Q: The target is a bacterial response regulatory domain-containing protein: MTTALIVEDSLTDRNLLTSYLQKAGMTVKTAQSCEEALNIIQQMSLDVVFLDVVLPGQSGFEFCRDLKTNEDTRAIPIIICSTKDTEADKLWGSMLGADAYLTKPVDQQLLTQTVEQLIP

The starting nanobody, numbered sequentially along its chain, is: EVQLVESGGGLVQPGRSLTLSCAASGFTSSIVVMGWYRQAPGKQRELVAAILDGRTKYADSVKGRFTISRDNAKNSIYLQMNSLRPEDTALYYCAIIEYVRRGGGPPEPKLYWGQGTQVTVSS

Co-folded model of the target and the binder:
């Protein structure tokens, strides 16, 4: 059983990602902020987190770094999903600990391949 | 103002080693990605290596041959280049990405460059 968390405040983007992940056979949880996401992460085991970097409140980049510097959460694969697509944005995400970076609009085939590489 | 001064480039034979150095100053953030990019004639600049908080990233073409390191006390980074090949010939740039908040918007990365140091690998 593979469980994914989507952290995304856009209903359209949440629904699209949910659809793609459910078609890939995953159980999906959603959060609309980093604070809501942290509550879910503390209450259950997750196999992957999909994280938008433009969120109300805390930046998704900052959240990614927080999760990756905490021993309790650093093992969770994090995939950044963002409209930000410069090489500097991607390098920054990678250096903060993101395991993958998907540019919106998210390609379903690329998403599936990325999940398969990160979750054996 | 951010200043980056590279050194250590030169002409070397294939299979030899070089160490590049970069002294950095003028950045204000405590969180900066530092690294090396290179640009061969007629090609776009590409990432070679980067370092933040001990985490490193390398281009596939240099993994196992190049090593980036950072001396935080001197705000300096180094690129040890072993087993050099003719395709490593390029102008090598020191770079910093600093996370900068502008106005009321979210913080964004900003990239700064040095002037470059030439590495030529040739028989």
């Amino acid at each position: 059983m593979t469980t994914a968390l989507i952290v995304e405040d856009s209903l359209t983007d949440r629904n699209l990602l949910t659809s793609y992940l459910q078609k890939a056979g995953m159980t999906v949880k959603t959060a609309q902020s980093c604070e809501e996401a942290l509550n879910i992460i503390q209450q259950m085991s997750l196999d992957v987190v999909f994280l938008d970097v433009v969120l109300p409140g805390q930046s998704g980049f900052e959240f990614c770094r927080d999760l990756k510097t905490n021993e309790d959460t650093r093992a969770i694969p994090i995939i950044i999903c963002s409209t930000k697509d410069t090489e500097a944005d991607k390098l920054w995400g990678s250096m903060l600990g993101a395991d993958a970076y998907l540019t919106k609009p998210v390609d379903q085939q690329l998403l599936t391949q990325t999940v398969e590489q990160l979750i054996p | 103002e951010v200043q980056l001064v590279e050194s250590g480039g030169g002409l070397v034979q294939p299979g030899r080693s070089l160490t590049l150095s970069c002294a950095a100053s003028g950045f204000t953030s405590s969180i900066v990605v530092m690294g090396w990019y290179r640009q061969a004639p007629g090609k776009q600049r590409e990432l070679v290596a980067a370092i933040l908080d001990g985490r490193t990233k390398y281009a596939d073409s240099v993994k196992g041959r190049f090593t980036i390191s950072r001396d935080n006390a001197k705000n300096s980074i180094y690129l040890q280049m072993n087993s050099l090949r003719p395709e490593d010939t390029a102008l090598y740039y020191c770079a910093i990405i600093e996370y900068v908040r502008r106005g009321g918007g979210p913080p964004e990365p900003k990239l700064y460059w040095g002037q470059g140091t030439q590495v030529t690998v040739s028989s």

A: All structures and outcomes here are computed, so each verdict reflects a model's assessment of the interface rather than an experiment.

Q: What do I31L, I51L, L52I and E108D do to the nanobody?

A: This mutant ranks worse, so the starting design stays the baseline. In CDR1, L31 keeps target R65 but loses W92; in CDR2, I52 keeps target M95 but loses L96. The shorter D108 in CDR3 gives up a salt bridge to target K84, while position 51 still only grazes target M95. Even conservative mutations can cost contacts.

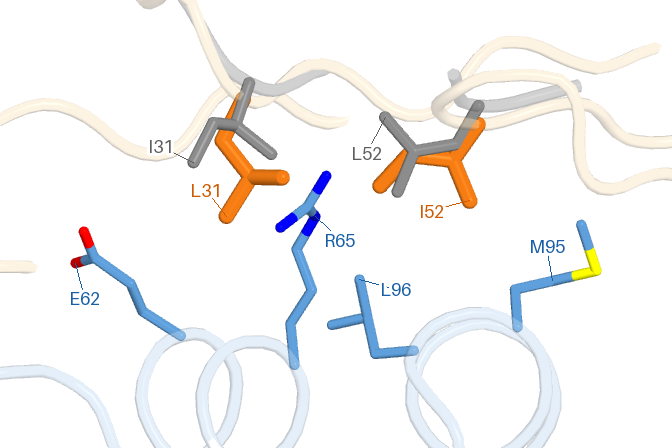
I31L and L52I near target E62, R65, M95 and L96, with the old binder overlaid on the new pose (old side chains gray, new orange, target blue). Each close-up shows one of several predicted models, with close polar atoms joined by dashes; the text follows the consensus of the predictions, so the two can differ.

Q: What about I51W, E108D and P109K?

A: The mutant is far less likely to bind, by the model, and is dropped. It has no reliable predicted placement, so its contacts are unknown. Binder P109 normally rests against target A88, D89 and W92, and a flexible, charged lysine may suit that spot poorly.

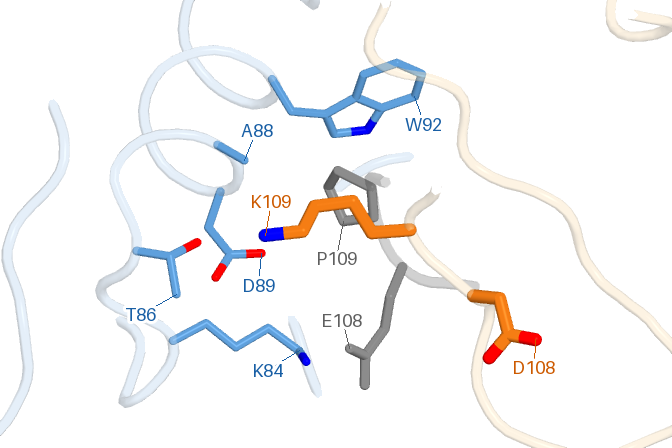
P109K and E108D, overlaid on the earlier pose, near target K84, T86, A88, D89 and W92.

Q: How do I31M, V33I and P106D fare?

A: They are computed to be favorable, and all enter the baseline. Flexible M31 adds target F61, E62 and L96 to R65 and W92. The larger I33 adds target L91 to W92 and M95, and D106 newly meets target V54. Broader packing plausibly outweighs two losses: binder R55's hydrogen bond to the target M95 backbone, and binder I97's contact with target A88 and L91.

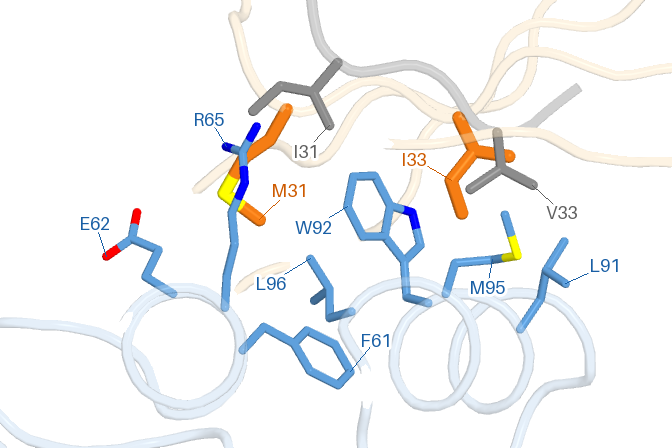
I31M and V33I among target F61, E62, R65, L91, W92, M95 and L96.

Q: And Y99L with G105Y, both in CDR3?

A: This mutant is superior by the score and becomes the baseline. L99 loses tyrosine's hydrogen bond to target S59 but stays against F61 and W92, aromatic rings that suit a nonpolar partner. Y105 reaches target V54, where glycine had no lasting contact, and binder P107 settles against target S59 and F61. Either mutation could account for the gain.

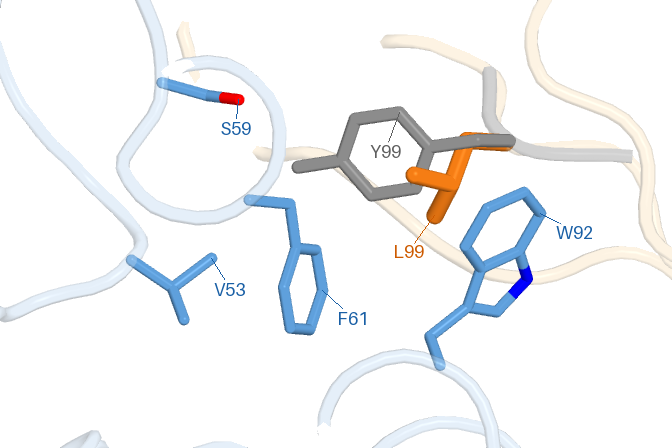
Y99L beside target V53, S59, F61 and W92.

Q: What happens with L99Y and L111S?

A: The pair ranks worse and is discarded. Y99 retains target F61 and W92, touches K84 and hydrogen-bonds to D89, but binder P109 loses target D89 and W92. S111 also gives up a marginal contact with target A88. Tyrosine may compete with the proline for space, though its effect is not isolated.

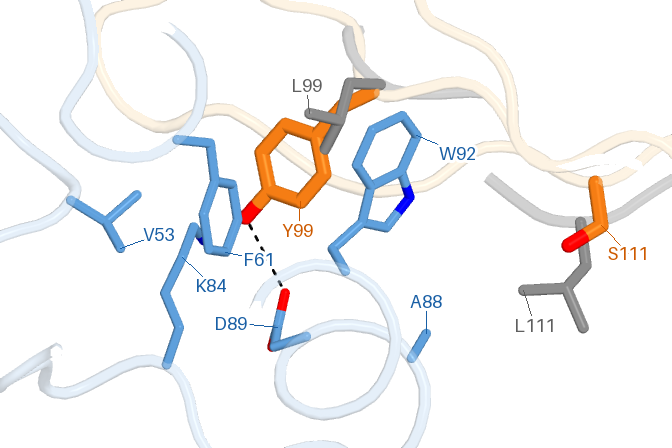
L99Y and L111S near target V53, F61, K84, A88, D89 and W92.

Q: What comes of I51V, D53N and L99G?

A: A much weaker binder is expected, and the baseline holds. Without a side chain, G99 loses target F61 and scarcely reaches W92. Neutral N53 loses aspartate's salt bridge to target R65, and binder L52 slips off target W92 and L96. V51 remains peripheral, so lost packing and charge pairing are the likelier causes.

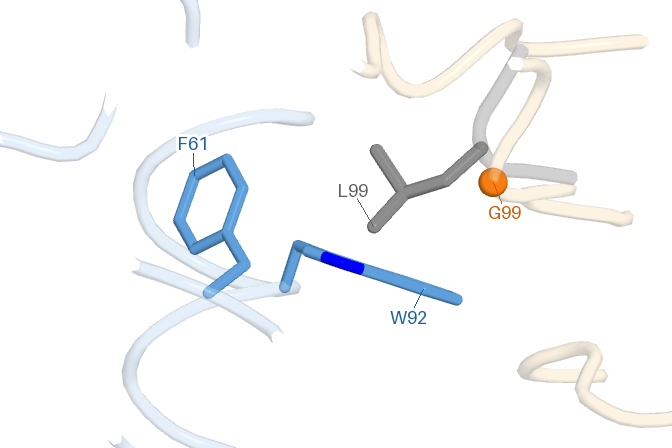
L99G beside target F61 and W92.

Q: How about L52M and P107E?

A: The result is inferior by the score, so neither is kept. M52 covers target W92, M95 and L96, just as leucine does. E107 keeps a backbone hydrogen bond to target K84 and adds a hydrogen bond to S59, but loses proline's packing against target V53, S59 and F61, perhaps a poor trade. Binder R101's salt bridge to target E62 also disappears.

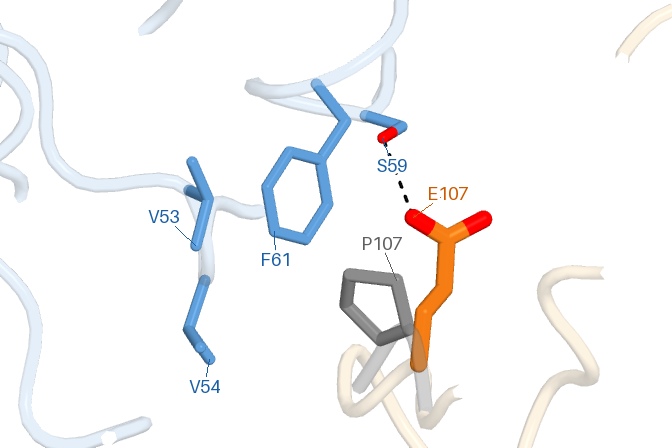
P107E near target V53, V54, S59 and F61.

Q: What is the effect of R55W, Y105Q and E108R?

A: They are computed to be unfavorable and are set aside. W55 only brushes target K68 and M95, whereas arginine lies against M95. Position 105 shifts from target V54 to G57. R108 brings a positive charge near target K84, which may add repulsion.

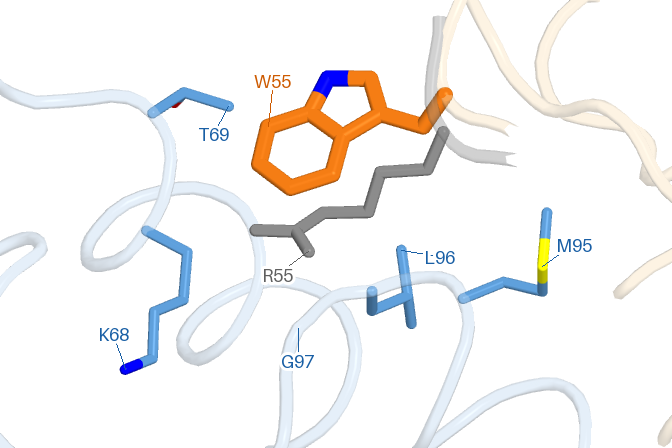
R55W near target K68, T69, M95, L96 and G97.

Q: And P107Y with E108V?

A: This mutant is less likely to bind, by the model, leaving the baseline unchanged. Y107 keeps target S59 and the backbone bond to K84 but loses V53 and F61, suggesting that proline's compact ring fits more snugly. V108, like the glutamate it replaces, hardly meets target K84. Binder R101 again loses its salt bridge.

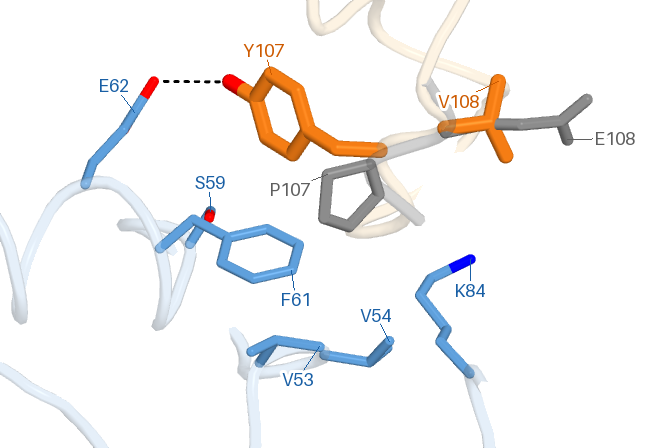
P107Y and E108V near target V53, V54, S59, F61, E62 and K84.

Q: Where do T28I, R55K, R101E and G104P land?

A: The mutant ranks better, and all four join the baseline. K55 lies against target M95 as arginine did, I28 and P104 make no persistent contact, and E101 forfeits the salt bridge to target E62. Elsewhere, binder A50, Y105 and D106 gain packing with target L91, Q58 and V54, respectively. The mutated residues' own contacts do not explain the gain; a reshaped CDR3 is one possibility.

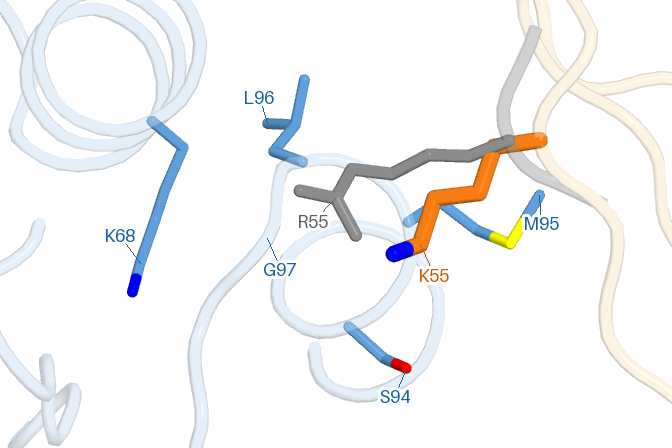
R55K near target K68, S94, M95, L96 and G97.

Q: What follows from K55R, T56K, L99E and P109F?

A: This combination is far inferior by the score and is dropped. E99 loses target F61 and sets a charge against W92, probably a costly replacement for leucine. F109 keeps proline's partners and adds target F61, while binder L52 loses target W92. Contacts at binder positions 55 and 56 are unchanged.

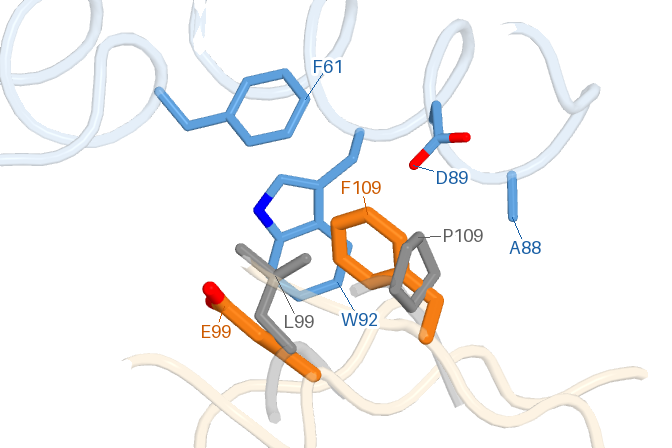
P109F and L99E beside target F61, A88, D89 and W92.

Q: How do M31I, K55R, L99Y and P109A compare?

A: They rank far worse, so the baseline stands. Binder I31 and L52 both lose target W92. A109 retains target A88, D89 and W92, though alanine offers less surface than proline. R55 and Y99 regain hydrogen bonds to the target's M95 backbone and S59, respectively, apparently too little to offset thinner packing around the tryptophan.

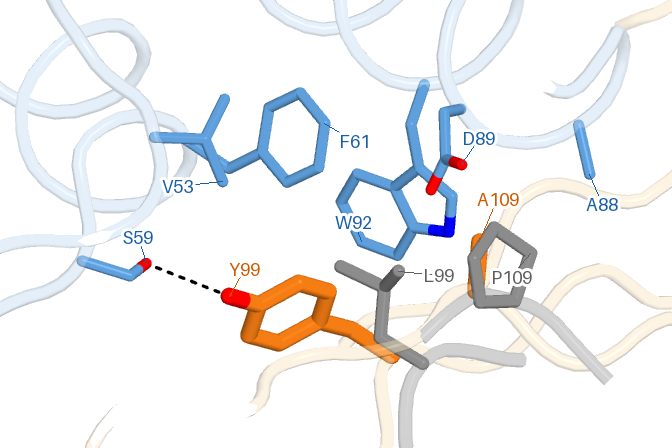
L99Y and P109A near target V53, S59, F61, A88, D89 and W92.

Q: What about L52V, L99W and P109R?

A: These are computed to be strongly unfavorable, and none is kept. The shorter V52 holds target M95 but loses W92 and L96. R109 forms a salt bridge with target D89 yet leaves W92, while bulky W99 adds target D89 to F61 and W92. Binder E101 also ends up near the like-charged target E62. Lost hydrophobic contact may again dominate.

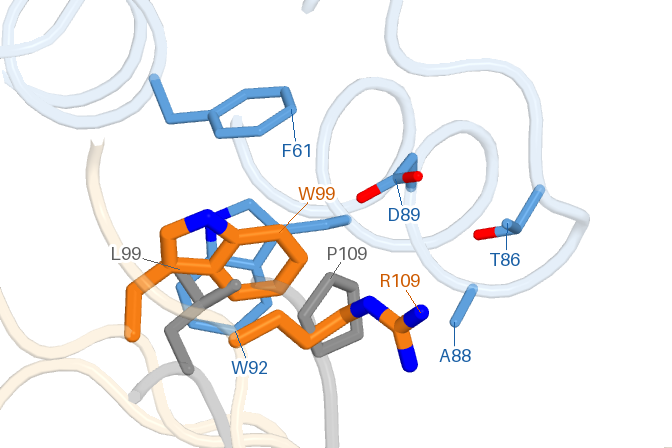
P109R and L99W near target F61, T86, A88, D89 and W92.

Q: And I33M with P109Y?

A: The mutant is expected to be a much weaker binder and is discarded. Both positions keep their partners, and Y109 even hydrogen-bonds to target D89. However, binder A50 loses target L91 and M95, and binder Y105 loses target G57. The longer side chains may nudge their neighbors off the surface, although the contacts only partly explain so large a drop.

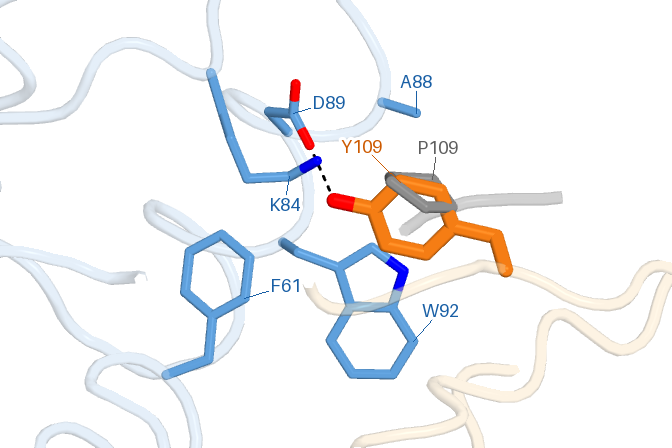
P109Y near target F61, K84, A88, D89 and W92.

Q: What do M31W and P107L give?

A: This mutant ranks about the same, so the baseline stays. W31 adds target E62 and L96 to R65 and W92, and binder I97 gains a backbone hydrogen bond to target W92. L107 keeps target S59 but loses V53, F61 and the bond to K84. Gains and losses may cancel.

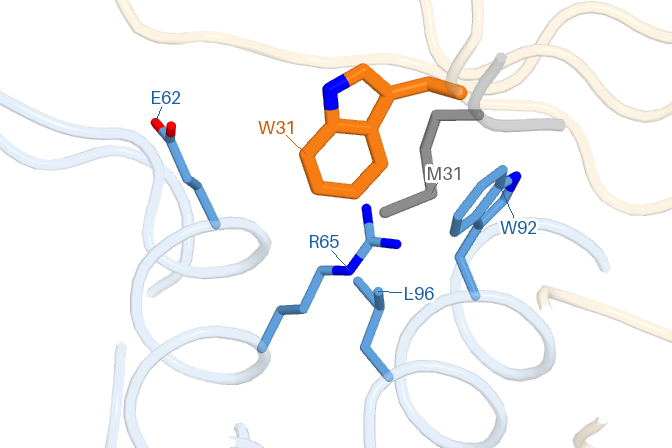
M31W beside target E62, R65, W92 and L96.

Q: Which design is best overall?

A: The baseline carrying T28I, I31M, V33I, R55K, Y99L, R101E, G104P, G105Y and P106D ranks far better than the start, with a confidently predicted interface. Its sequence is: EVQLVESGGGLVQPGRSLTLSCAASGFISSMVIMGWYRQAPGKQRELVAAILDGKTKYADSVKGRFTISRDNAKNSIYLQMNSLRPEDTALYYCAIIELVERGPYDPEPKLYWGQGTQVTVSS

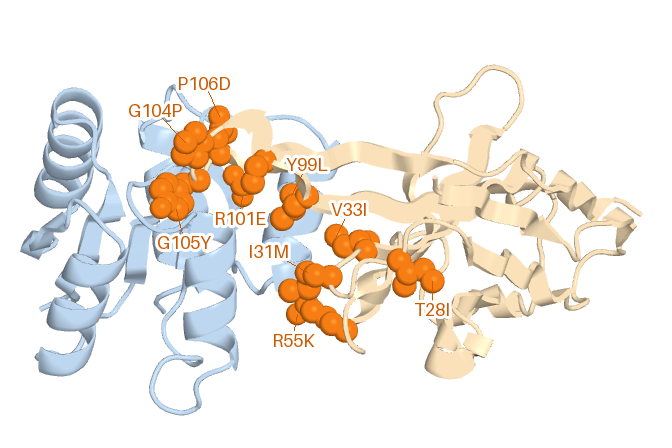
The final complex, with the target pale blue, the binder pale orange and side chains differing from the start as orange spheres.

Q: What does this target want from a binder?

A: The predictions favor close nonpolar packing over the target's helical residues F61, L91, W92, M95 and L96. On the binder, that means medium-sized hydrophobic side chains at M31, I33, L52 and L99, supported by framework L47, small A50 and the long chain of K55.

In CDR3, they favor compact prolines: P107 against target V53, S59 and F61, and P109 against target A88, D89 and W92. Aromatic Y105 covers the target loop from P56 to Q58, and acidic D106 pairs with target K84.

They disfavor replacing binder P109 or L52, putting glycine, glutamate or a large aromatic at binder position 99, and giving up packing on target W92 for a hydrogen bond or salt bridge. Because every mutant combines several mutations, these preferences for individual positions remain inferences.